# Mutating an antibody Fv against serine/threonine-protein kinase B

The antibody covers a surface of serine/threonine-protein kinase B made mostly of loops, with the end of a helix and a short stretch of strand. Charged side chains lie among hydrophobic ones and glycines. All structures and binding effects here are computational predictions, with no experimental measurements behind them.

Target, possibly a single domain of the protein: MRIVSWYNSDKIVYESGKESVRDAVVEAVRKESPLMNADLKNAYLREADLAGAILGGADLRDADLQEANLQGANLRDANLTGANLRKANLRDANVAGTNFAGAQLDDADLFHVKFWGRGGSTKIKKAQVESFLKALGIVVEE

Starting Fv: VH: QVQLQQSGPELVRPGASVKMSCKASGYTLTMRVMHWVKQRPGQALEWIGMIYREDGDTTLNQKFRGKATLNVDKSSNTAYMQLSSLTSEDSAVYYCARLHNPNNYWGQGTTLTVSS VL: DIQMTQSPASLSASVGETVTITCRASENIDDYLTWYQQKQGKSPQLLVYNADMLAEGVPSRFSGSGSGTQFSLKINSLQPEDFGGYFCQHWSFNLVTFGGGTKLEVK

This is the structural model for those sequences.
Amino acid sequence: MRIVSWYNSDKIVYESGKESVRDAVVEAVRKESPLMNADLKNAYLREADLAGAILGGADLRDADLQEANLQGANLRDANLTGANLRKANLRDANVAGTNFAGAQLDDADLFHVKFWGRGGSTKIKKAQVESFLKALGIVVEE
Amino acid sequence: QVQLQQSGPELVRPGASVKMSCKASGYTLTMRVMHWVKQRPGQALEWIGMIYREDGDTTLNQKFRGKATLNVDKSSNTAYMQLSSLTSEDSAVYYCARLHNPNNYWGQGTTLTVSS
Amino acid sequence: DIQMTQSPASLSASVGETVTITCRASENIDDYLTWYQQKQGKSPQLLVYNADMLAEGVPSRFSGSGSGTQFSLKINSLQPEDFGGYFCQHWSFNLVTFGGGTKLEVK
Repeated sequence: MRIVSWYNSDKIVYESGKESVRDAVVEAVRKESPLMNADLKNAYLREADLAGAILGGADLRDADLQEANLQGANLRDANLTGANLRKANLRDANVAGTNFAGAQLDDADLFHVKFWGRGGSTKIKKAQVESFLKALGIVVEE
Repeated sequence: QVQLQQSGPELVRPGASVKMSCKASGYTLTMRVMHWVKQRPGQALEWIGMIYREDGDTTLNQKFRGKATLNVDKSSNTAYMQLSSLTSEDSAVYYCARLHNPNNYWGQGTTLTVSS
Repeated sequence: DIQMTQSPASLSASVGETVTITCRASENIDDYLTWYQQKQGKSPQLLVYNADMLAEGVPSRFSGSGSGTQFSLKINSLQPEDFGGYFCQHWSFNLVTFGGGTKLEVK
């Protein structure tokens, strides 16, 4: 299995003998291997242990990350547009410049996320403001 | 607090083998992968390879295939490196390291001297 | 294999000066570049990761910049403890590559 860069399919980000994108991603994270700018659009990563994953700039559009463990992950400038992050653990993750537009954040945990570093601002849609604040641990009262 | 404690200095003859150790202590989650690095006096760092603690899977720099063998003892949380067919070119300081940023930790180094 | 070319190899400066060290990658490595300080007889210590992220406890007079193939480490207002060796590093999935190093010496 090859995981390539979203901007250049000739650039190999990770390669292994695993037969699925999921198993290759999990292996890379266990080996602490970088997944910078990986093309992971539509990846099935539900419940995966991705703690400390190096995913800066990765394309995770429409990925299924429900209940995934992303504690301490580097998601700086990552594209999570439309991703399923329901019940995902993003405690201590770096989300500077991360695009959450349209992501499902119900019951996600964003406690102590980091917003600093290179790149643009972290992005959400207006409709997500309440779910994002709740994920940060803020009580939204009527 | 993570610490990487390496074995003491070694003085060996050409043609021999040597085995050095790197014991990790502290939070075990941070010790999944151990890297090994060579530095000859006054020279740049040179990556030897890495070993995955859980199953002993290894990746070696092609330059060190046949020279270096990496092993891990999970129960003692200790990584080992064996260098074979030693020559004077193997005289160096050898580091073990964790290179998962920001969790970046280095052992104190093991000095190997290959001398007749 | 990706090669890291570091310059200058040696640099003399006085306390209070500002210096810049550069590292060039032979191909695009995005922002996945690490800087280390190594004092004589000691193991390397992390300064900067992901090109511009200061490691915990590193003074703000250090800064990293760059992406793609050109990277810089800047040290503002040098202090006596800043003299020593500096290395850049990149990790691809199958190879870790270090720059040749820069020796920063007091003038």

H: and L: mark the antibody's heavy and light chains, numbered sequentially along each, and unprefixed residues belong to the target. Each trial is made on, and compared with, the best design so far, called the parent sequence.

## Trial 1: L:F93D

L:F93D sharply reduces predicted binding. In CDR-L3, L:F93 lies against I12, Y14 and E15, whereas aspartate reaches only Y14. Losing the ring and placing a negative charge near E15 probably both hurt, and new contacts from H:R32 to R30 and E32 do not compensate.

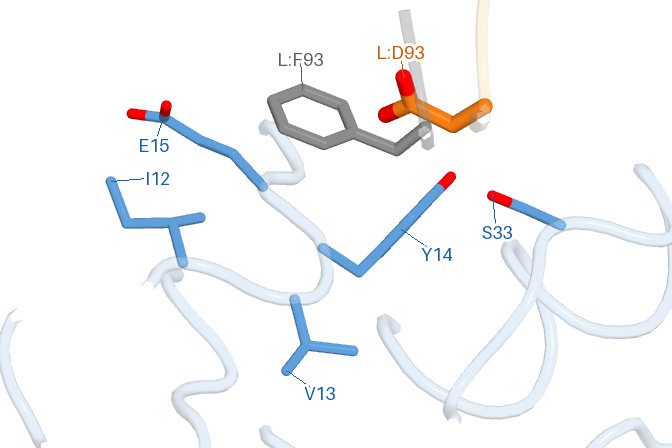
L:F93D beside I12, Y14 and E15, with the old side chain gray, the new one orange and target residues blue. These views use one predicted model apiece and draw its polar contacts as dashes; the text counts only contacts that most of the models share.

## Trial 2: H:V33D and L:F93H

With H:V33D and L:F93H, the design ranks far lower. The parent's H:V33, in CDR-H1, rests against K31 and E32, and L:F93 covers I12, Y14 and E15. The mutant cannot be placed reliably on the target, so its contacts are unknown. Both mutations make a hydrophobic contact residue more polar, and either could be responsible.

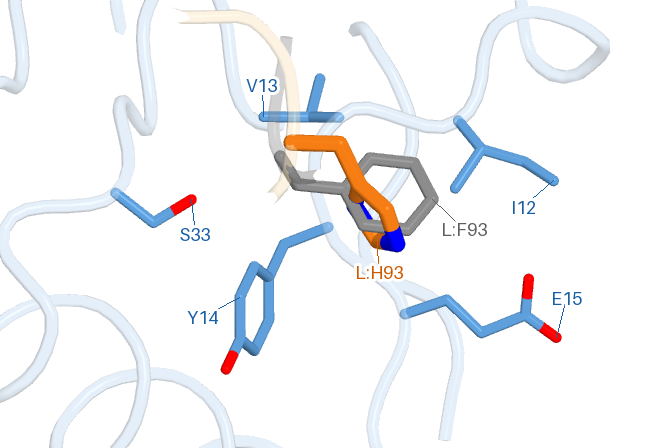
L:F93H with target residues I12 to E15 and S33.

## Trial 3: H:L29S and L:F93Y

H:L29S plus L:F93Y leaves predicted binding essentially unchanged. Neither residue at H:29 in CDR-H1 touches the target consistently. L:Y93 preserves the packing on I12, Y14 and E15 and adds a hydrogen bond to E15, suggesting that a large aromatic ring is what suits this site. The starting design remains the parent.

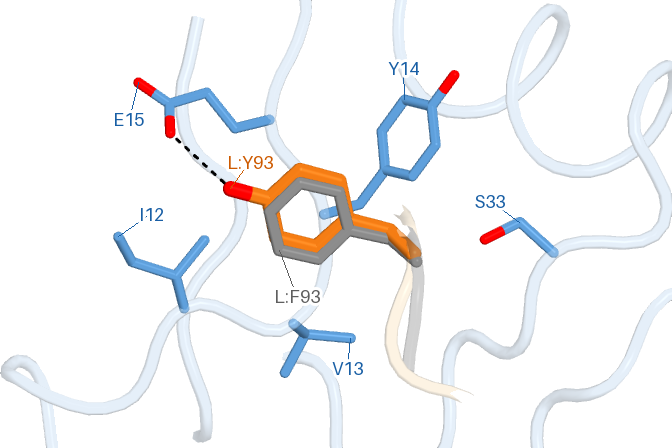
L:F93Y next to I12, Y14 and E15.

## Trial 4: H:Y52V and L:D30R

Combining H:Y52V with L:D30R improves predicted binding. In CDR-H2, the tyrosine leans on R30, while the smaller valine meets K31. In CDR-L1, L:D30 hydrogen-bonds to Y7 and N37 and pairs with K11. Arginine keeps the N37 bond but reaches toward G56, G57 and a salt bridge with D77.

Nearby, H:M50 gains contact with K31, H:D55 pairs with R30 and L:E27 with K11, while L:N28 loses its backbone bond to K11. The credit cannot be divided between the mutations, and both enter the parent sequence.

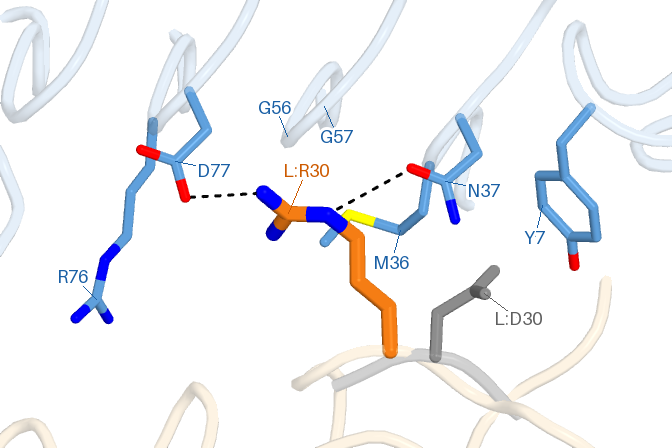
L:D30R among Y7, N37, G56, G57 and D77.

## Trial 5: L:W91R

On introducing L:W91R, computed binding goes up. This CDR-L3 tryptophan sits against E32 and P34, whereas arginine hydrogen-bonds to the backbone of K31 and E32. Carbonyls at the end of a helix often lack partners, which may explain why a long, positively charged donor fits. H:R32 also engages R30 and E32, and L:R30 loses its N37 bond. The mutation is carried forward.

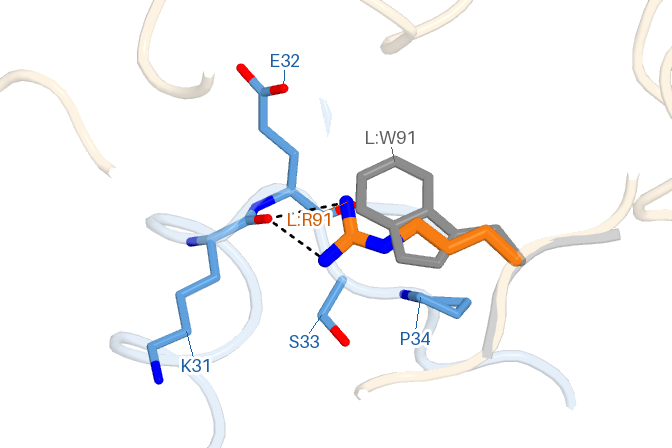
L:W91R beside K31, E32, S33 and P34.

## Trial 6: L:R30T

L:R30T makes no appreciable difference to predicted binding. The arginine contacts M36, N37, G56 and G57, bonds to the G56 and R76 backbone, and pairs with D77. Threonine only grazes M36 and N37, though H:R32 gains a bond to the A51 backbone. The arginine's network seems to be worth less than it looks, and the parent stands.

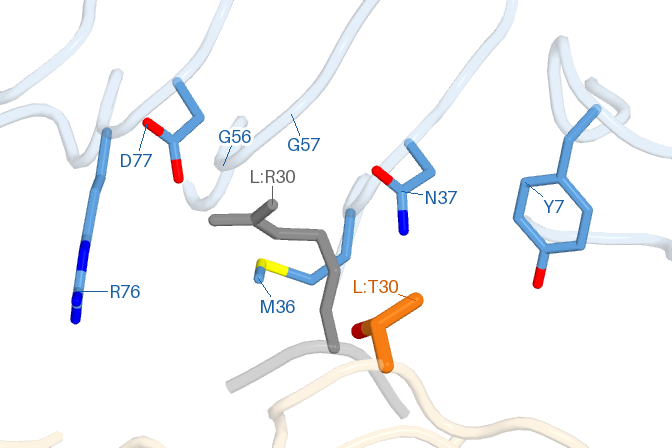
L:R30T with M36, N37, G56, R76 and D77.

## Trial 7: H:R32K and H:E54S

The H:R32K and H:E54S mutant ranks about level with the parent. In CDR-H1, H:R32 contacts R30 and E32 and forms a salt bridge with D49, while lysine merely brushes R30, E32 and A51. In CDR-H2, serine gives up the bridge from H:E54 to R30. Exposed ion pairs may gain little over contact with water. Neither mutation is kept.

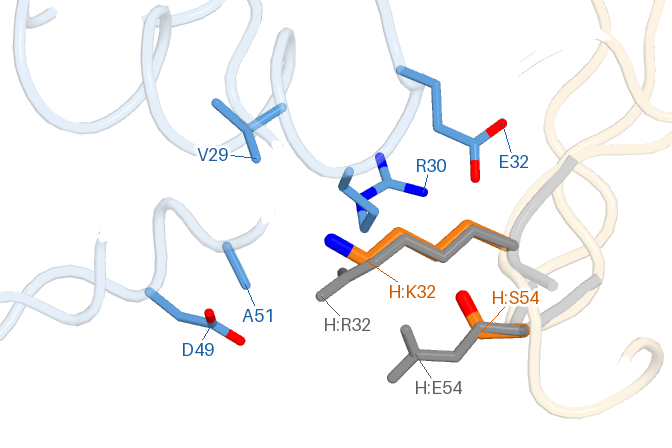
H:R32K and H:E54S near R30, E32, D49 and A51.

## Trial 8: H:T59A and L:D52E

After H:T59A and L:D52E, computed binding holds steady. Alanine in CDR-H2 removes a marginal contact with K31. In CDR-L2, the longer glutamate keeps the aspartate's bridge to R76 and also reaches R118, pairing with its side chain and bonding to its backbone. The added contacts bring no evident benefit, so the parent is retained.

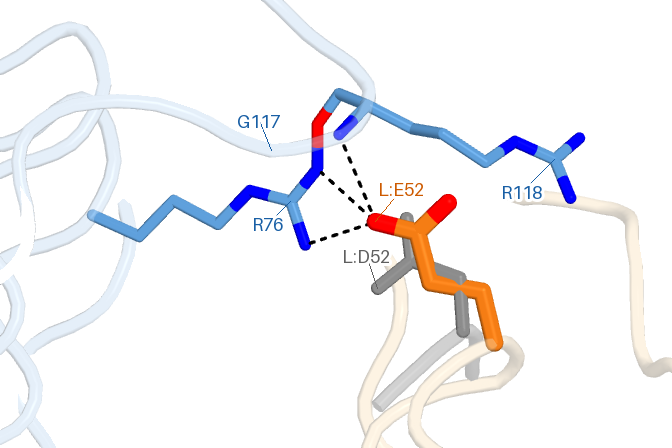
L:D52E with R76, G117 and R118.

## Trial 9: L:R30F

Predicted binding with L:R30F is about the same. Phenylalanine trades the arginine's bonds to G56, R76 and D77 for packing against Y7 and N37. Since charged, small polar and aromatic side chains perform alike, this position appears permissive. L:R30 stays.

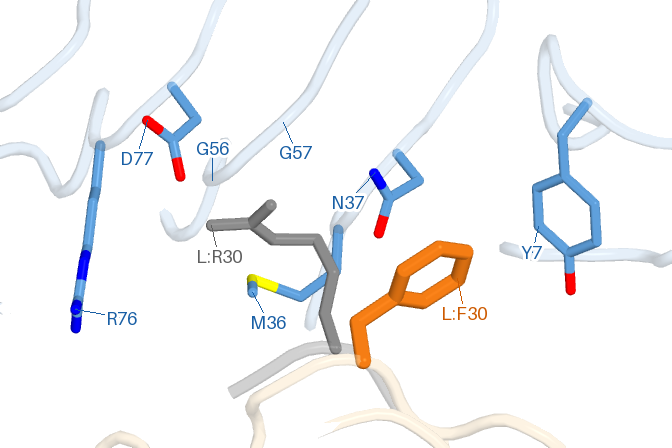
L:R30F amid Y7, N37, G56 and D77.

## Trial 10: L:R91P

L:R91P is predicted to diminish binding and is discarded. Proline cannot donate the hydrogen bonds that arginine makes to the K31 and E32 backbone, and it scarcely reaches P34. The lost bonds are a likely cause, though proline could also distort CDR-L3.

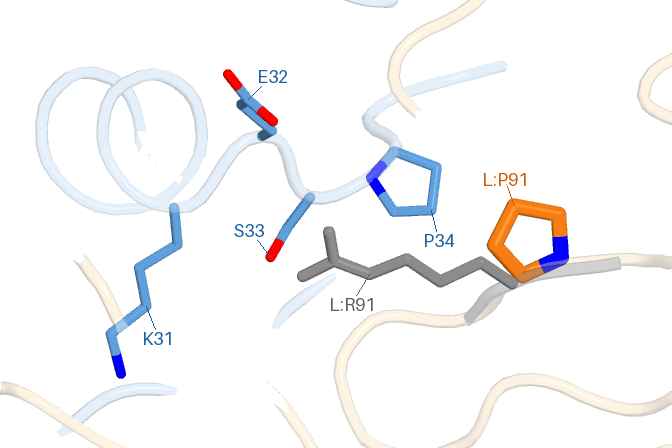
L:R91P with the target segment from K31 to P34.

## Trial 11: H:D57E and L:R30D

H:D57E together with L:R30D ranks higher. In CDR-H2, glutamate maintains the salt bridge with K31, although it comes close to the similarly charged E27. The restored L:D30 leaves G56, R76 and D77 and again bonds to Y7 and N37. L:N28 also bonds to Y7, and H:R32 adds V29 and the A51 backbone, while L:E27 loses K11 and L:F93 loses I12.

The tolerance at L:30 hints that H:D57E contributes, but it is not tested alone. Both mutations pass into the parent sequence.

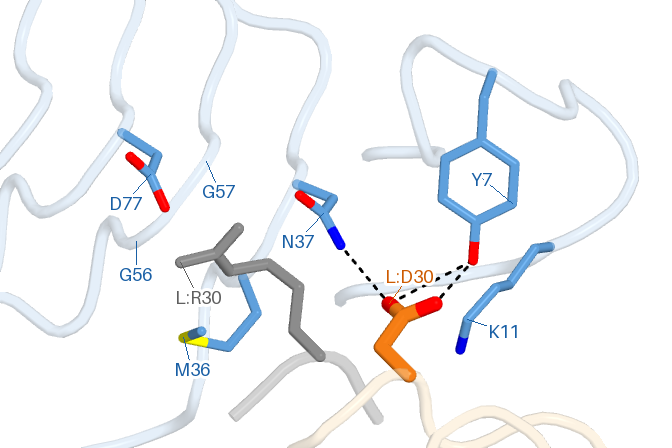
L:R30D with Y7, K11, N37 and D77.

## Trial 12: L:M53E and L:R91Q

Pairing L:M53E with L:R91Q leaves computed binding where it is. In CDR-L2, methionine touches R76, W116 and G117, while glutamate contacts only R76, now through a salt bridge. L:D31 also gains a bridge to R118. L:Q91 lets go of K31 and S33 but still touches P34 and bonds to the E32 backbone. A neutral donor may therefore suffice, unless the new bridges mask a loss. The parent is unchanged.

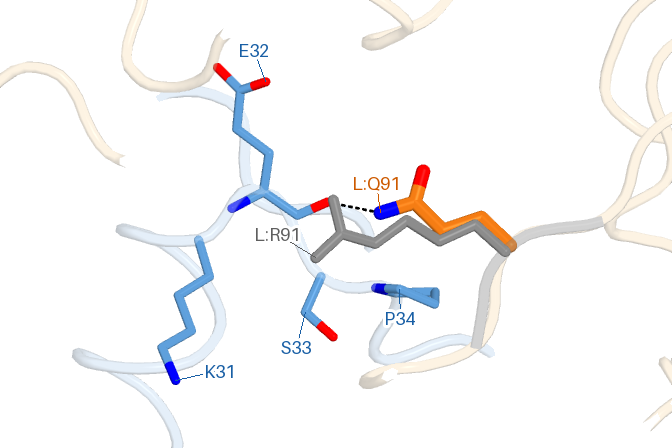
L:R91Q alongside K31, E32, S33 and P34.

## Trial 13: L:N50D and L:D52Q

L:N50D and L:D52Q, both in CDR-L2, have no clear effect on predicted binding. L:N50 only skims M36, N74 and R76, whereas aspartate bonds to N74 and pairs with R76. L:Q52 still lies against R118 but loses the salt bridge. Moving the negative charge along this basic patch may be an even exchange, and it is not adopted.

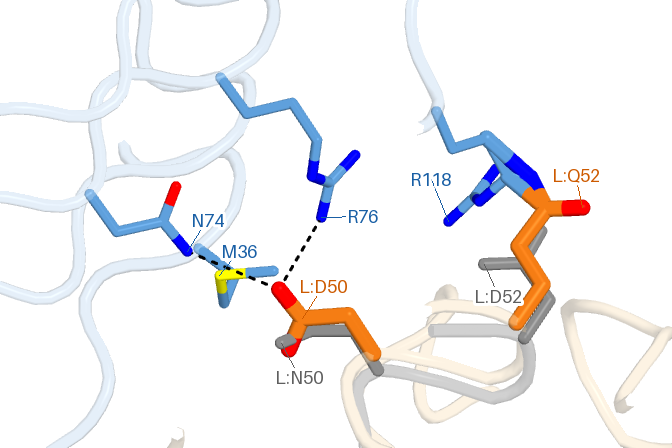
L:N50D and L:D52Q with M36, N74, R76 and R118.

## Trial 14: L:D30N and L:Y32A

With L:D30N and L:Y32A in CDR-L1, computed binding goes down. Asparagine loses the bonds to Y7 and N37 and touches M36 instead. L:Y32 spans P34, M36 and I54, but alanine reaches only M36. L:E27 regains K11, which is not enough. Given the tolerance at L:30, the uncovered hydrophobic patch is the likelier cause, though this is not isolated. Both mutations are dropped.

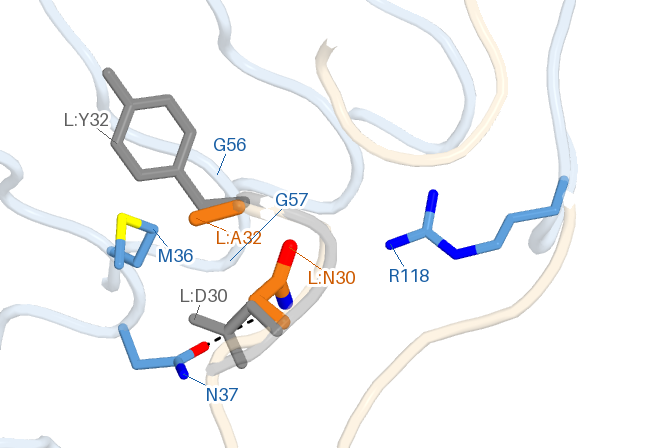
L:D30N and L:Y32A near M36, N37 and G56, with the old binder laid onto the new pose.

## Trial 15: H:H100P and L:R91W

The design carrying H:H100P and L:R91W ranks lower. In CDR-H3, H:H100 fits against E32, G52 and I54 and bonds to the G52 backbone, while proline retains only E32. L:W91 touches P34 but loses the K31 and E32 backbone bonds. New contacts from H:T30 to A51, L:D31 to R118 and L:F93 to I12 do not make up the difference. Tryptophan already fares worse than arginine in trial 5, so the cost of H:H100P itself is uncertain.

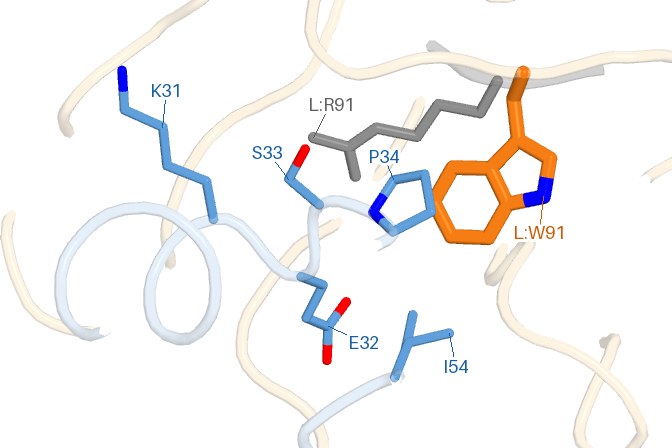
L:R91W with K31, E32, P34 and I54.

## The resulting design

The best design comes from trial 11. It differs from the start by H:Y52V, H:D57E and L:W91R, with L:30 back to aspartate. It ranks far higher than the starting Fv, and its interface is predicted with confidence.

Final Fv: VH: QVQLQQSGPELVRPGASVKMSCKASGYTLTMRVMHWVKQRPGQALEWIGMIVREDGETTLNQKFRGKATLNVDKSSNTAYMQLSSLTSEDSAVYYCARLHNPNNYWGQGTTLTVSS VL: DIQMTQSPASLSASVGETVTITCRASENIDDYLTWYQQKQGKSPQLLVYNADMLAEGVPSRFSGSGSGTQFSLKINSLQPEDFGGYFCQHRSFNLVTFGGGTKLEVK

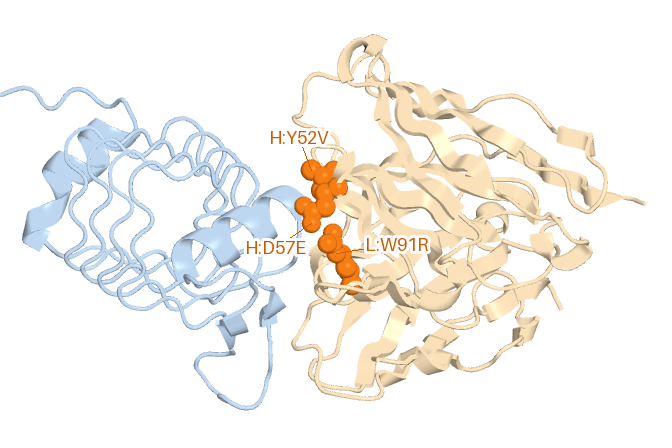
The final complex, with the target pale blue, the binder pale orange and side chains that differ from the start as orange spheres.

## What this target wants from a binder

The predictions favor an interface centered on R30 to P34. The clearest preference is a hydrogen-bond donor at L:91 for the K31 and E32 backbone, with arginine the best supported. Around it, the best design sets H:V33, H:M50 and H:V52 against K31, and pairs H:E57 with K31, H:D55 with R30 and H:R98 with E32.

They also favor a large aromatic, phenylalanine or tyrosine, at L:93 over Y14 and E15. L:Y32 over P34, M36 and I54, and H:H100 against G52 and I54, look worth keeping, though that evidence comes from paired mutations.

L:30 accepts varied side chains, and rearranging salt bridges to R76 and R118 changes little. The predictions argue against aspartate at L:93 and proline or tryptophan at L:91. Less certainly, they disfavor H:V33D, L:F93H, L:Y32A and H:H100P.